# Reshaping a nanobody against a Leptospira phosphohydrolase

The starting design is a nanobody that sits against helices and loops of a phosphohydrolase from Leptospira, using all three CDRs and part of its framework. All the structures here are computed models of the complex, so every outcome is a prediction rather than a measurement.

Target sequence, possibly a single domain: MKTNKTEARIYNFQEDIETLFQDWEKESKRNLIDYKFHVYRVWNLCLKLANINESNDQELFRILAITSAFHDSEYFIYRNWDYLEPSNIKLKNYLESIGLSHQSNLASLCLMNHHLMKVYRGPHFRVVESFRKADLIDFPGIRRHGIDPYFLKQLRIEYPYMNFRIIVWWETIKQFLKSPFSGLPMLRKNPYLLTIKD

Starting nanobody: EVQLVESGGGLVQAGGFLRLSCELRGSTFSFYPMAWFRQAPGKEREFVAGMGARPRYAEFVKGRFTISRDNAKSTVYLQMSSLKPEDTAIYFCARASRNRLGTDESDYDYWGRGTQVTVSS

Numbering runs sequentially along each chain, without an antibody scheme. CDR2 and CDR3 both make backbone hydrogen bonds with the target's Asn12, while CDR1 rests against its Phe13 and Glu15. CDR2 also reaches target Glu158. From the nanobody framework, Arg69 forms a salt bridge with target Glu18, and Asn71 hydrogen-bonds to target Gln22. Each round alters the best design so far and is compared with it.

## Round 1: arginine 56 to tyrosine

Arg56, in CDR2, forms a salt bridge with target Glu158. With tyrosine there, the modelled interface improves, and the substitution is carried forward. Tyr56 hydrogen-bonds to Glu158 and lies against both it and target Asn12, so it probably adds packing while keeping a polar link. The nanobody's Phe31 and Arg100 also gain contacts.

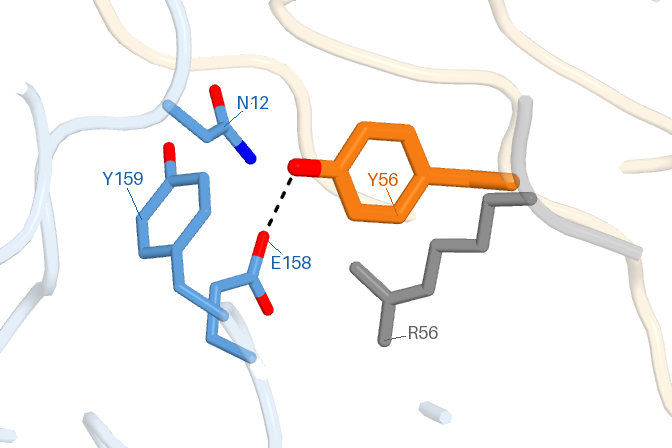
Arginine 56 to tyrosine near target Asn12, Glu158 and Tyr159, with the old side chain gray, the new one orange and target residues blue. In every panel, a dashed line is a polar contact in that particular model; some don't hold up in repeat predictions, and the text doesn't count them.

## Round 2: proline 33 to tyrosine, arginine 98 to glycine

Pro33, in CDR1, rests on target Phe13, while Arg98, in CDR3, only grazes target Phe13, Glu54 and Gln58. The modelled interface deteriorates sharply, leaving no reliable placement for the nanobody. Crowding by the tyrosine or a looser CDR3 could be responsible.

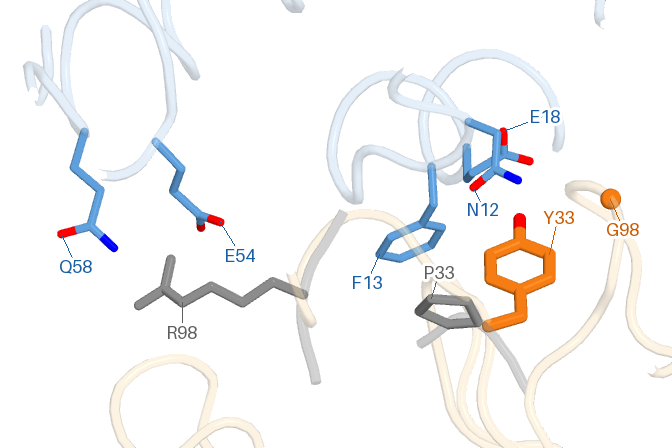
Proline 33 to tyrosine and arginine 98 to glycine, with target Asn12, Phe13, Glu18, Glu54 and Gln58.

## Round 3: arginine 54 to asparagine

Arg54, in CDR2, lies against target Phe37 and engages target Glu158 through a salt bridge and a hydrogen bond to its backbone. Asparagine brings a severe deterioration, and the model cannot settle on a binding mode. A short, neutral side chain presumably lacks the reach and charge for this job.

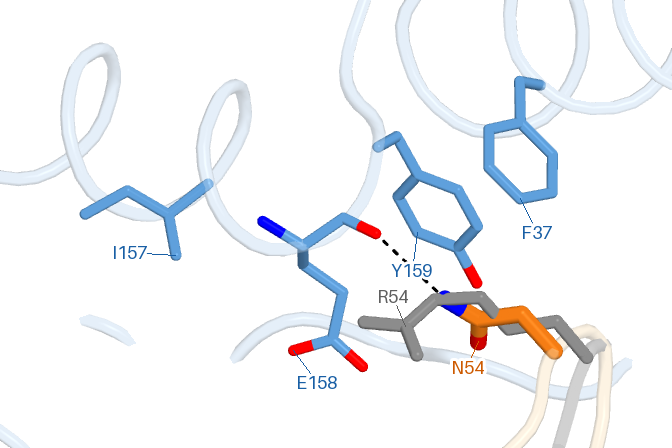
Arginine 54 to asparagine, with target Phe37, Ile157, Glu158 and Tyr159.

## Round 4: alanine 53 to tyrosine

Ala53, in CDR2, nestles against target Tyr40 and Tyr159, its backbone hydrogen-bonding to target Asn12 and Lys36. The modelled interface deteriorates badly, with no dependable pose. Where the backbone approaches this closely, there is probably no room for a ring.

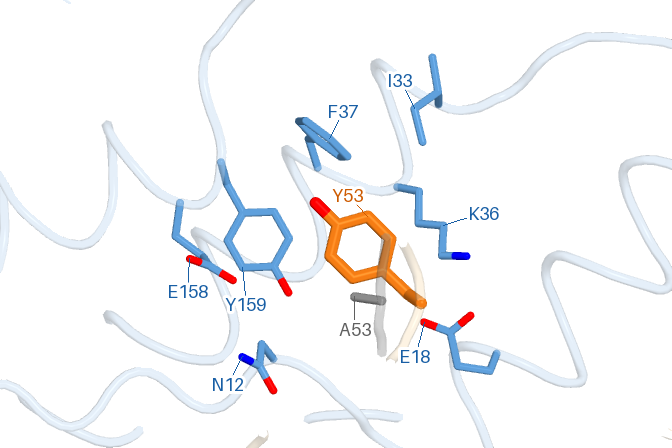
Alanine 53 to tyrosine, with target Asn12, Glu18, Ile33, Lys36, Phe37, Glu158 and Tyr159.

## Round 5: leucine 101 to glutamine, aspartate 107 to asparagine

In CDR3, Leu101 hydrogen-bonds through its backbone to target Asn12, and Asp107 has no lasting target contact. Together the substitutions make the modelled interface deteriorate. Gln101 keeps its bond, but the nanobody's Ala53 and Asn99 lose their backbone pairing with Asn12, and its Arg69 loses the salt bridge. Either substitution might have shifted the loops.

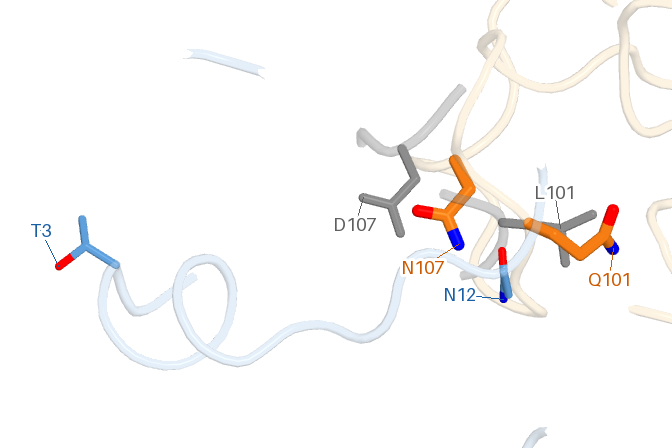
Leucine 101 to glutamine and aspartate 107 to asparagine, with target Thr3 and Asn12.

## Round 6: tyrosine 56 to phenylalanine

Tyr56 contacts target Asn12 and hydrogen-bonds to target Glu158. Removing its hydroxyl causes a steep deterioration, and the complex is no longer modelled with confidence. Arginine and tyrosine can both donate a hydrogen bond to the glutamate, whereas phenylalanine cannot, which likely explains the difference.

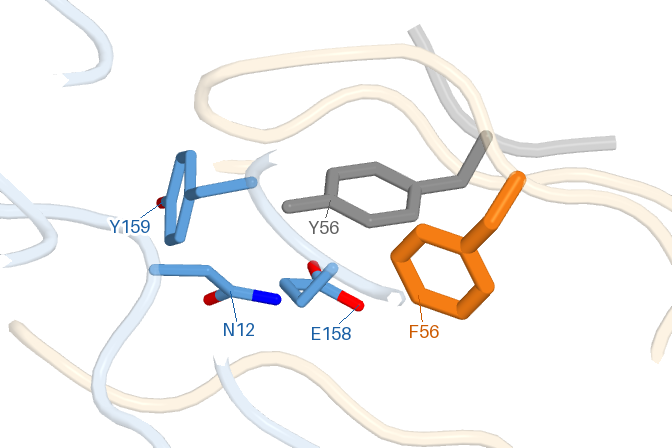
Tyrosine 56 to phenylalanine, with target Asn12, Glu158 and Tyr159.

## Round 7: serine 30 to asparagine, aspartate 104 to asparagine

Ser30, in CDR1, hydrogen-bonds to target Glu15, and Asp104, in CDR3, just brushes target Thr3. The modelled interface deteriorates greatly, and no convincing pose remains. These modest contacts do not explain so large an effect, and neither substitution can be singled out.

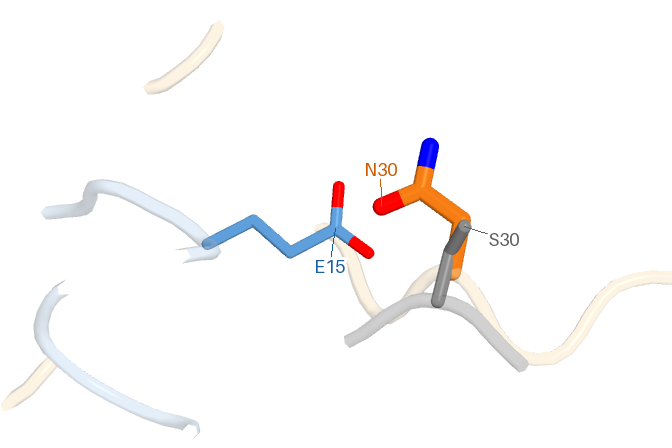
Serine 30 to asparagine, overlaid on the earlier design's pose, with target Glu15.

## Round 8: phenylalanine 31 to tyrosine, asparagine 99 to tyrosine

Phe31, in CDR1, touches target Phe13, Glu18 and Thr19. Asn99, in CDR3, lies against target Tyr11 and Phe61 and pairs with the backbone of target Asn12 and Phe13. The modelled interface is essentially unchanged, so the pair is set aside. Tyr31 trades target Glu18 for Glu15. Tyr99 keeps the backbone pairing and reaches target Glu54, but loses a further hydrogen bond to Phe13. The nanobody's Arg98 gains a salt bridge with Glu15, so gains and losses may cancel.

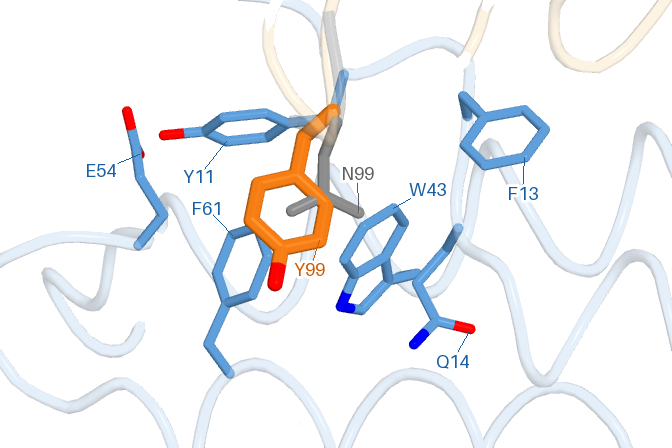
Asparagine 99 to tyrosine, with target Tyr11, Phe13, Gln14, Trp43, Glu54 and Phe61.

## Round 9: proline 33 to tryptophan

Pro33 sits against the ring of target Phe13. Tryptophan makes the modelled interface deteriorate drastically, leaving the nanobody without a credible position. The indole is probably too large for the space.

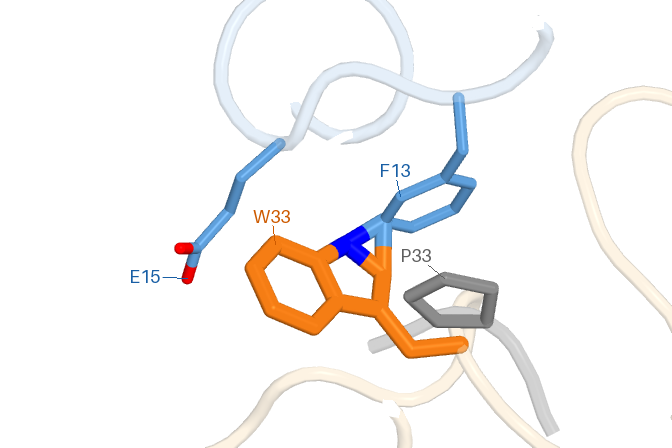
Proline 33 to tryptophan, with target Phe13 and Glu15.

## Round 10: leucine 101 to arginine

Leu101 holds target Asn12 through its backbone. With arginine, the modelled interface deteriorates severely and the pose becomes uncertain. A backbone bond alone does not explain this, though a long, charged side chain may unsettle the loop.

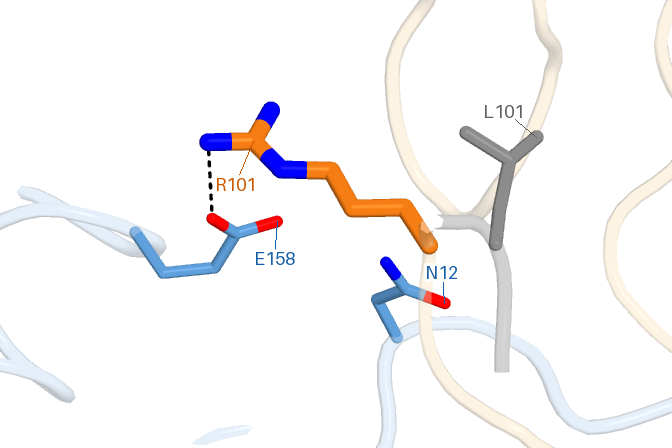
Leucine 101 to arginine, with target Asn12 and Glu158.

## Round 11: proline 33 to valine

Here valine replaces the proline that meets target Phe13. The modelled interface deteriorates. Val33 still touches Phe13, but the nanobody's Arg69 loses its salt bridge and its Asn99 loses hydrogen bonds to target Asn12 and Phe13. Proline's rigid shape may help seat the surrounding contacts.

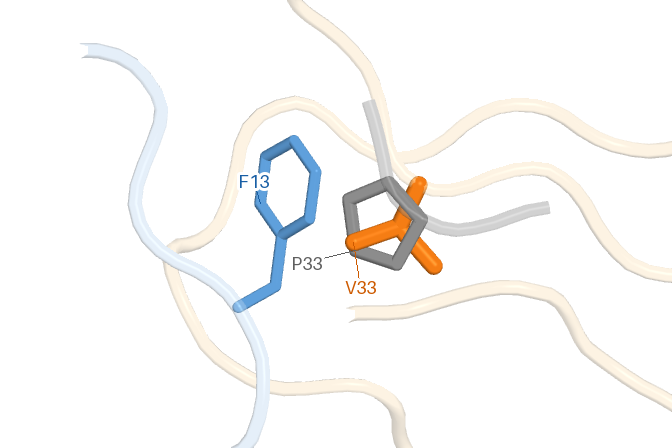
Proline 33 to valine, with target Phe13.

## Round 12: proline 33 to leucine

Leucine now takes Pro33's place against target Phe13. A large deterioration follows, with no trustworthy model of the complex. Hydrophobic character alone is apparently not enough here.

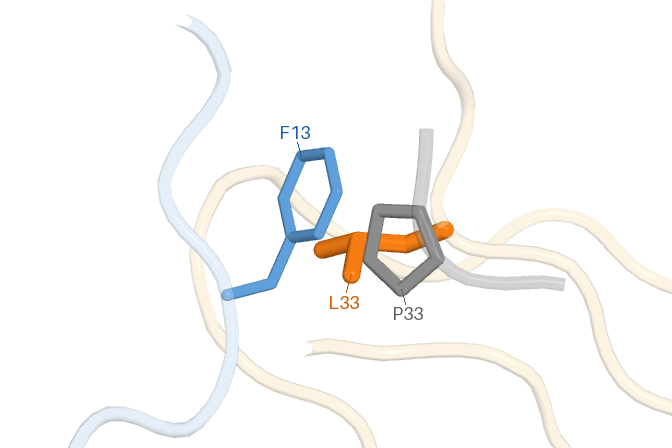
Proline 33 to leucine, with target Phe13.

## Round 13: arginine 100 to threonine

Arg100, in CDR3, leans on target Tyr11 and Arg9, bringing like charges close together. The modelled interface holds about level, and threonine is not retained. Thr100 only skims the target, the nanobody's Arg98 now approaches Arg9, and its Arg69 salt bridge and an Asn99 hydrogen bond disappear. Any relief from repulsion seems to be offset.

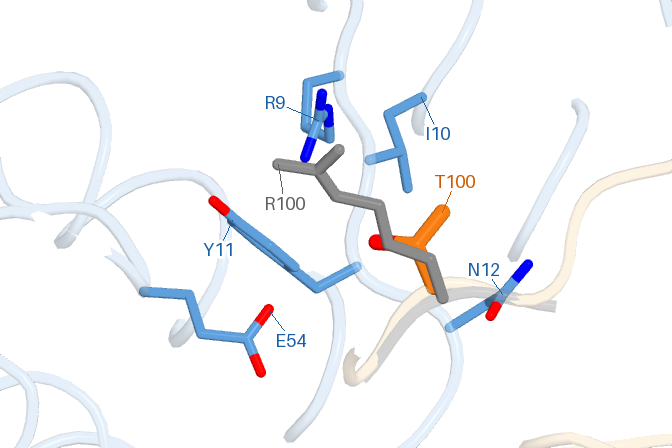
Arginine 100 to threonine, with target Arg9, Ile10, Tyr11, Asn12 and Glu54.

## Round 14: leucine 101 to isoleucine

Leu101, with its backbone bond to target Asn12, is exchanged for its isomer. This makes little difference to the modelled interface, and leucine stays. The bond persists, although the nanobody's Phe31 and Arg100 lose some packing. A similarly sized hydrophobic residue probably preserves the loop's shape.

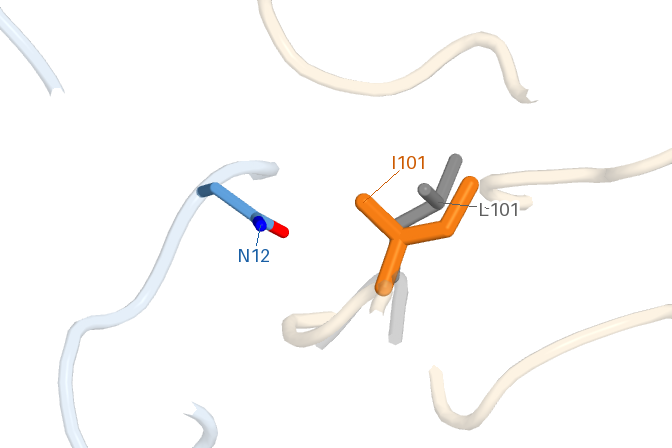
Leucine 101 to isoleucine, with target Asn12.

## Round 15: proline 33 to isoleucine

Isoleucine replaces Pro33 at its contact with target Phe13. The modelled interface deteriorates markedly. Ile33 keeps the contact, but the nanobody's Arg69 salt bridge and the extra hydrogen bond from its Asn99 to Phe13 are lost. Isoleucine fares worse than valine, suggesting that bulk compounds the loss of proline's rigidity.

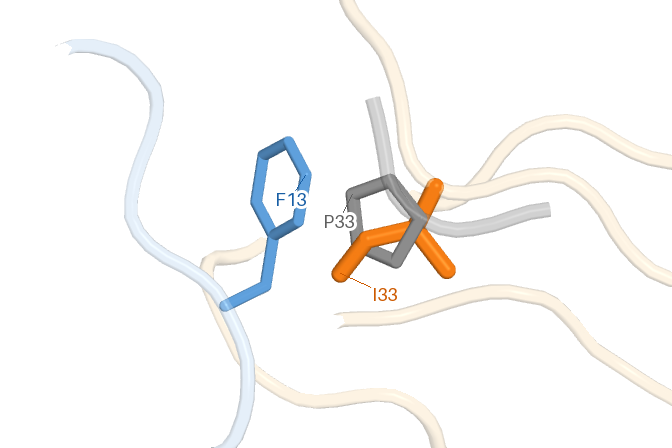
Proline 33 to isoleucine, with target Phe13.

## Round 16: serine 30 to aspartate, asparagine 99 to tyrosine

Ser30 hydrogen-bonds to target Glu15, while Asn99 runs along target Tyr11, Asn12 and Phe13 and touches target Phe61. The modelled interface improves, and both substitutions are kept. Asp30 makes no stable target contact, so the serine's bond is dispensable in this setting. As in round 8, Tyr99 reaches target Glu54 and the nanobody's Arg98 bridges to Glu15. Those contacts may help, but that round brought no net gain, so neither substitution earns sole credit.

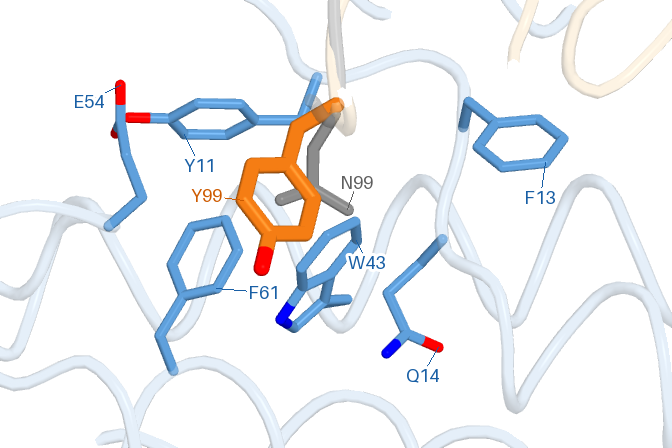
Asparagine 99 to tyrosine, with target Tyr11, Phe13, Gln14, Trp43, Glu54 and Phe61.

## Round 17: alanine 53 to glycine

Ala53 now touches target Tyr40 and bonds through its backbone to target Asn12 and Lys36. Glycine improves the modelled interface and is retained. The Tyr40 contact goes, the backbone bonds remain, and the nanobody's Arg54 gains contact with target Tyr159. Removing the methyl probably lets CDR2 settle more comfortably, consistent with tyrosine's poor showing here.

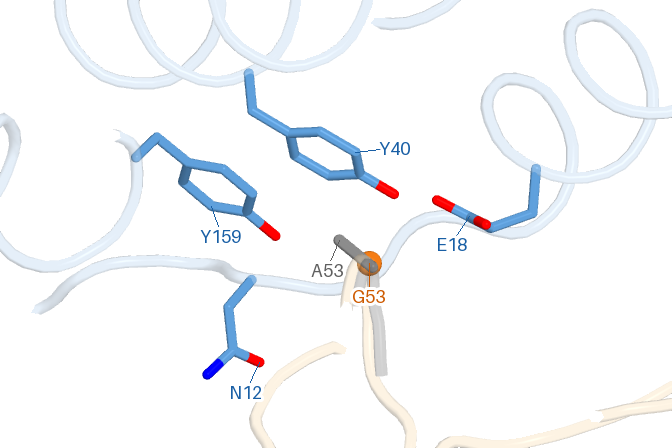
Alanine 53 to glycine, with target Asn12, Glu18, Tyr40 and Tyr159.

## The resulting design

The best design overall carries Asp30, Gly53, Tyr56 and Tyr99. Its interface is confidently modelled and predicted to be far better than the starting one.

Final nanobody: EVQLVESGGGLVQAGGFLRLSCELRGSTFDFYPMAWFRQAPGKEREFVAGMGGRPYYAEFVKGRFTISRDNAKSTVYLQMSSLKPEDTAIYFCARASRYRLGTDESDYDYWGRGTQVTVSS

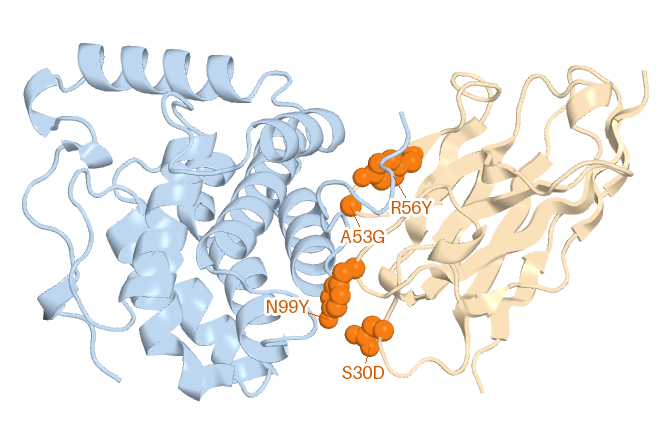
The final complex, with the target pale blue, the nanobody pale orange and side chains that differ from the start as orange spheres.

## What this target wants

The predictions favor a binder that grips the target's Asn12 and Phe13 through backbone hydrogen bonds, here from nanobody positions 53, 99 and 101. They prefer glycine at 53, proline at 33 against target Phe13, and leucine or isoleucine at 101. Near target Glu158, they favor a long, positive arginine at 54 and a ring that donates a hydrogen bond, tyrosine, at 56.

Tyr99 suits the patch around target Tyr11 and Phe61, though its gain appears only alongside Asp30. The nanobody's Phe31, Arg69, Asn71 and Arg98 complete the modelled interface around target Glu15, Glu18 and Gln22. The models argue against bulk at 53, replacing Pro33, a short neutral residue at 54, losing the hydroxyl at 56, and arginine at 101.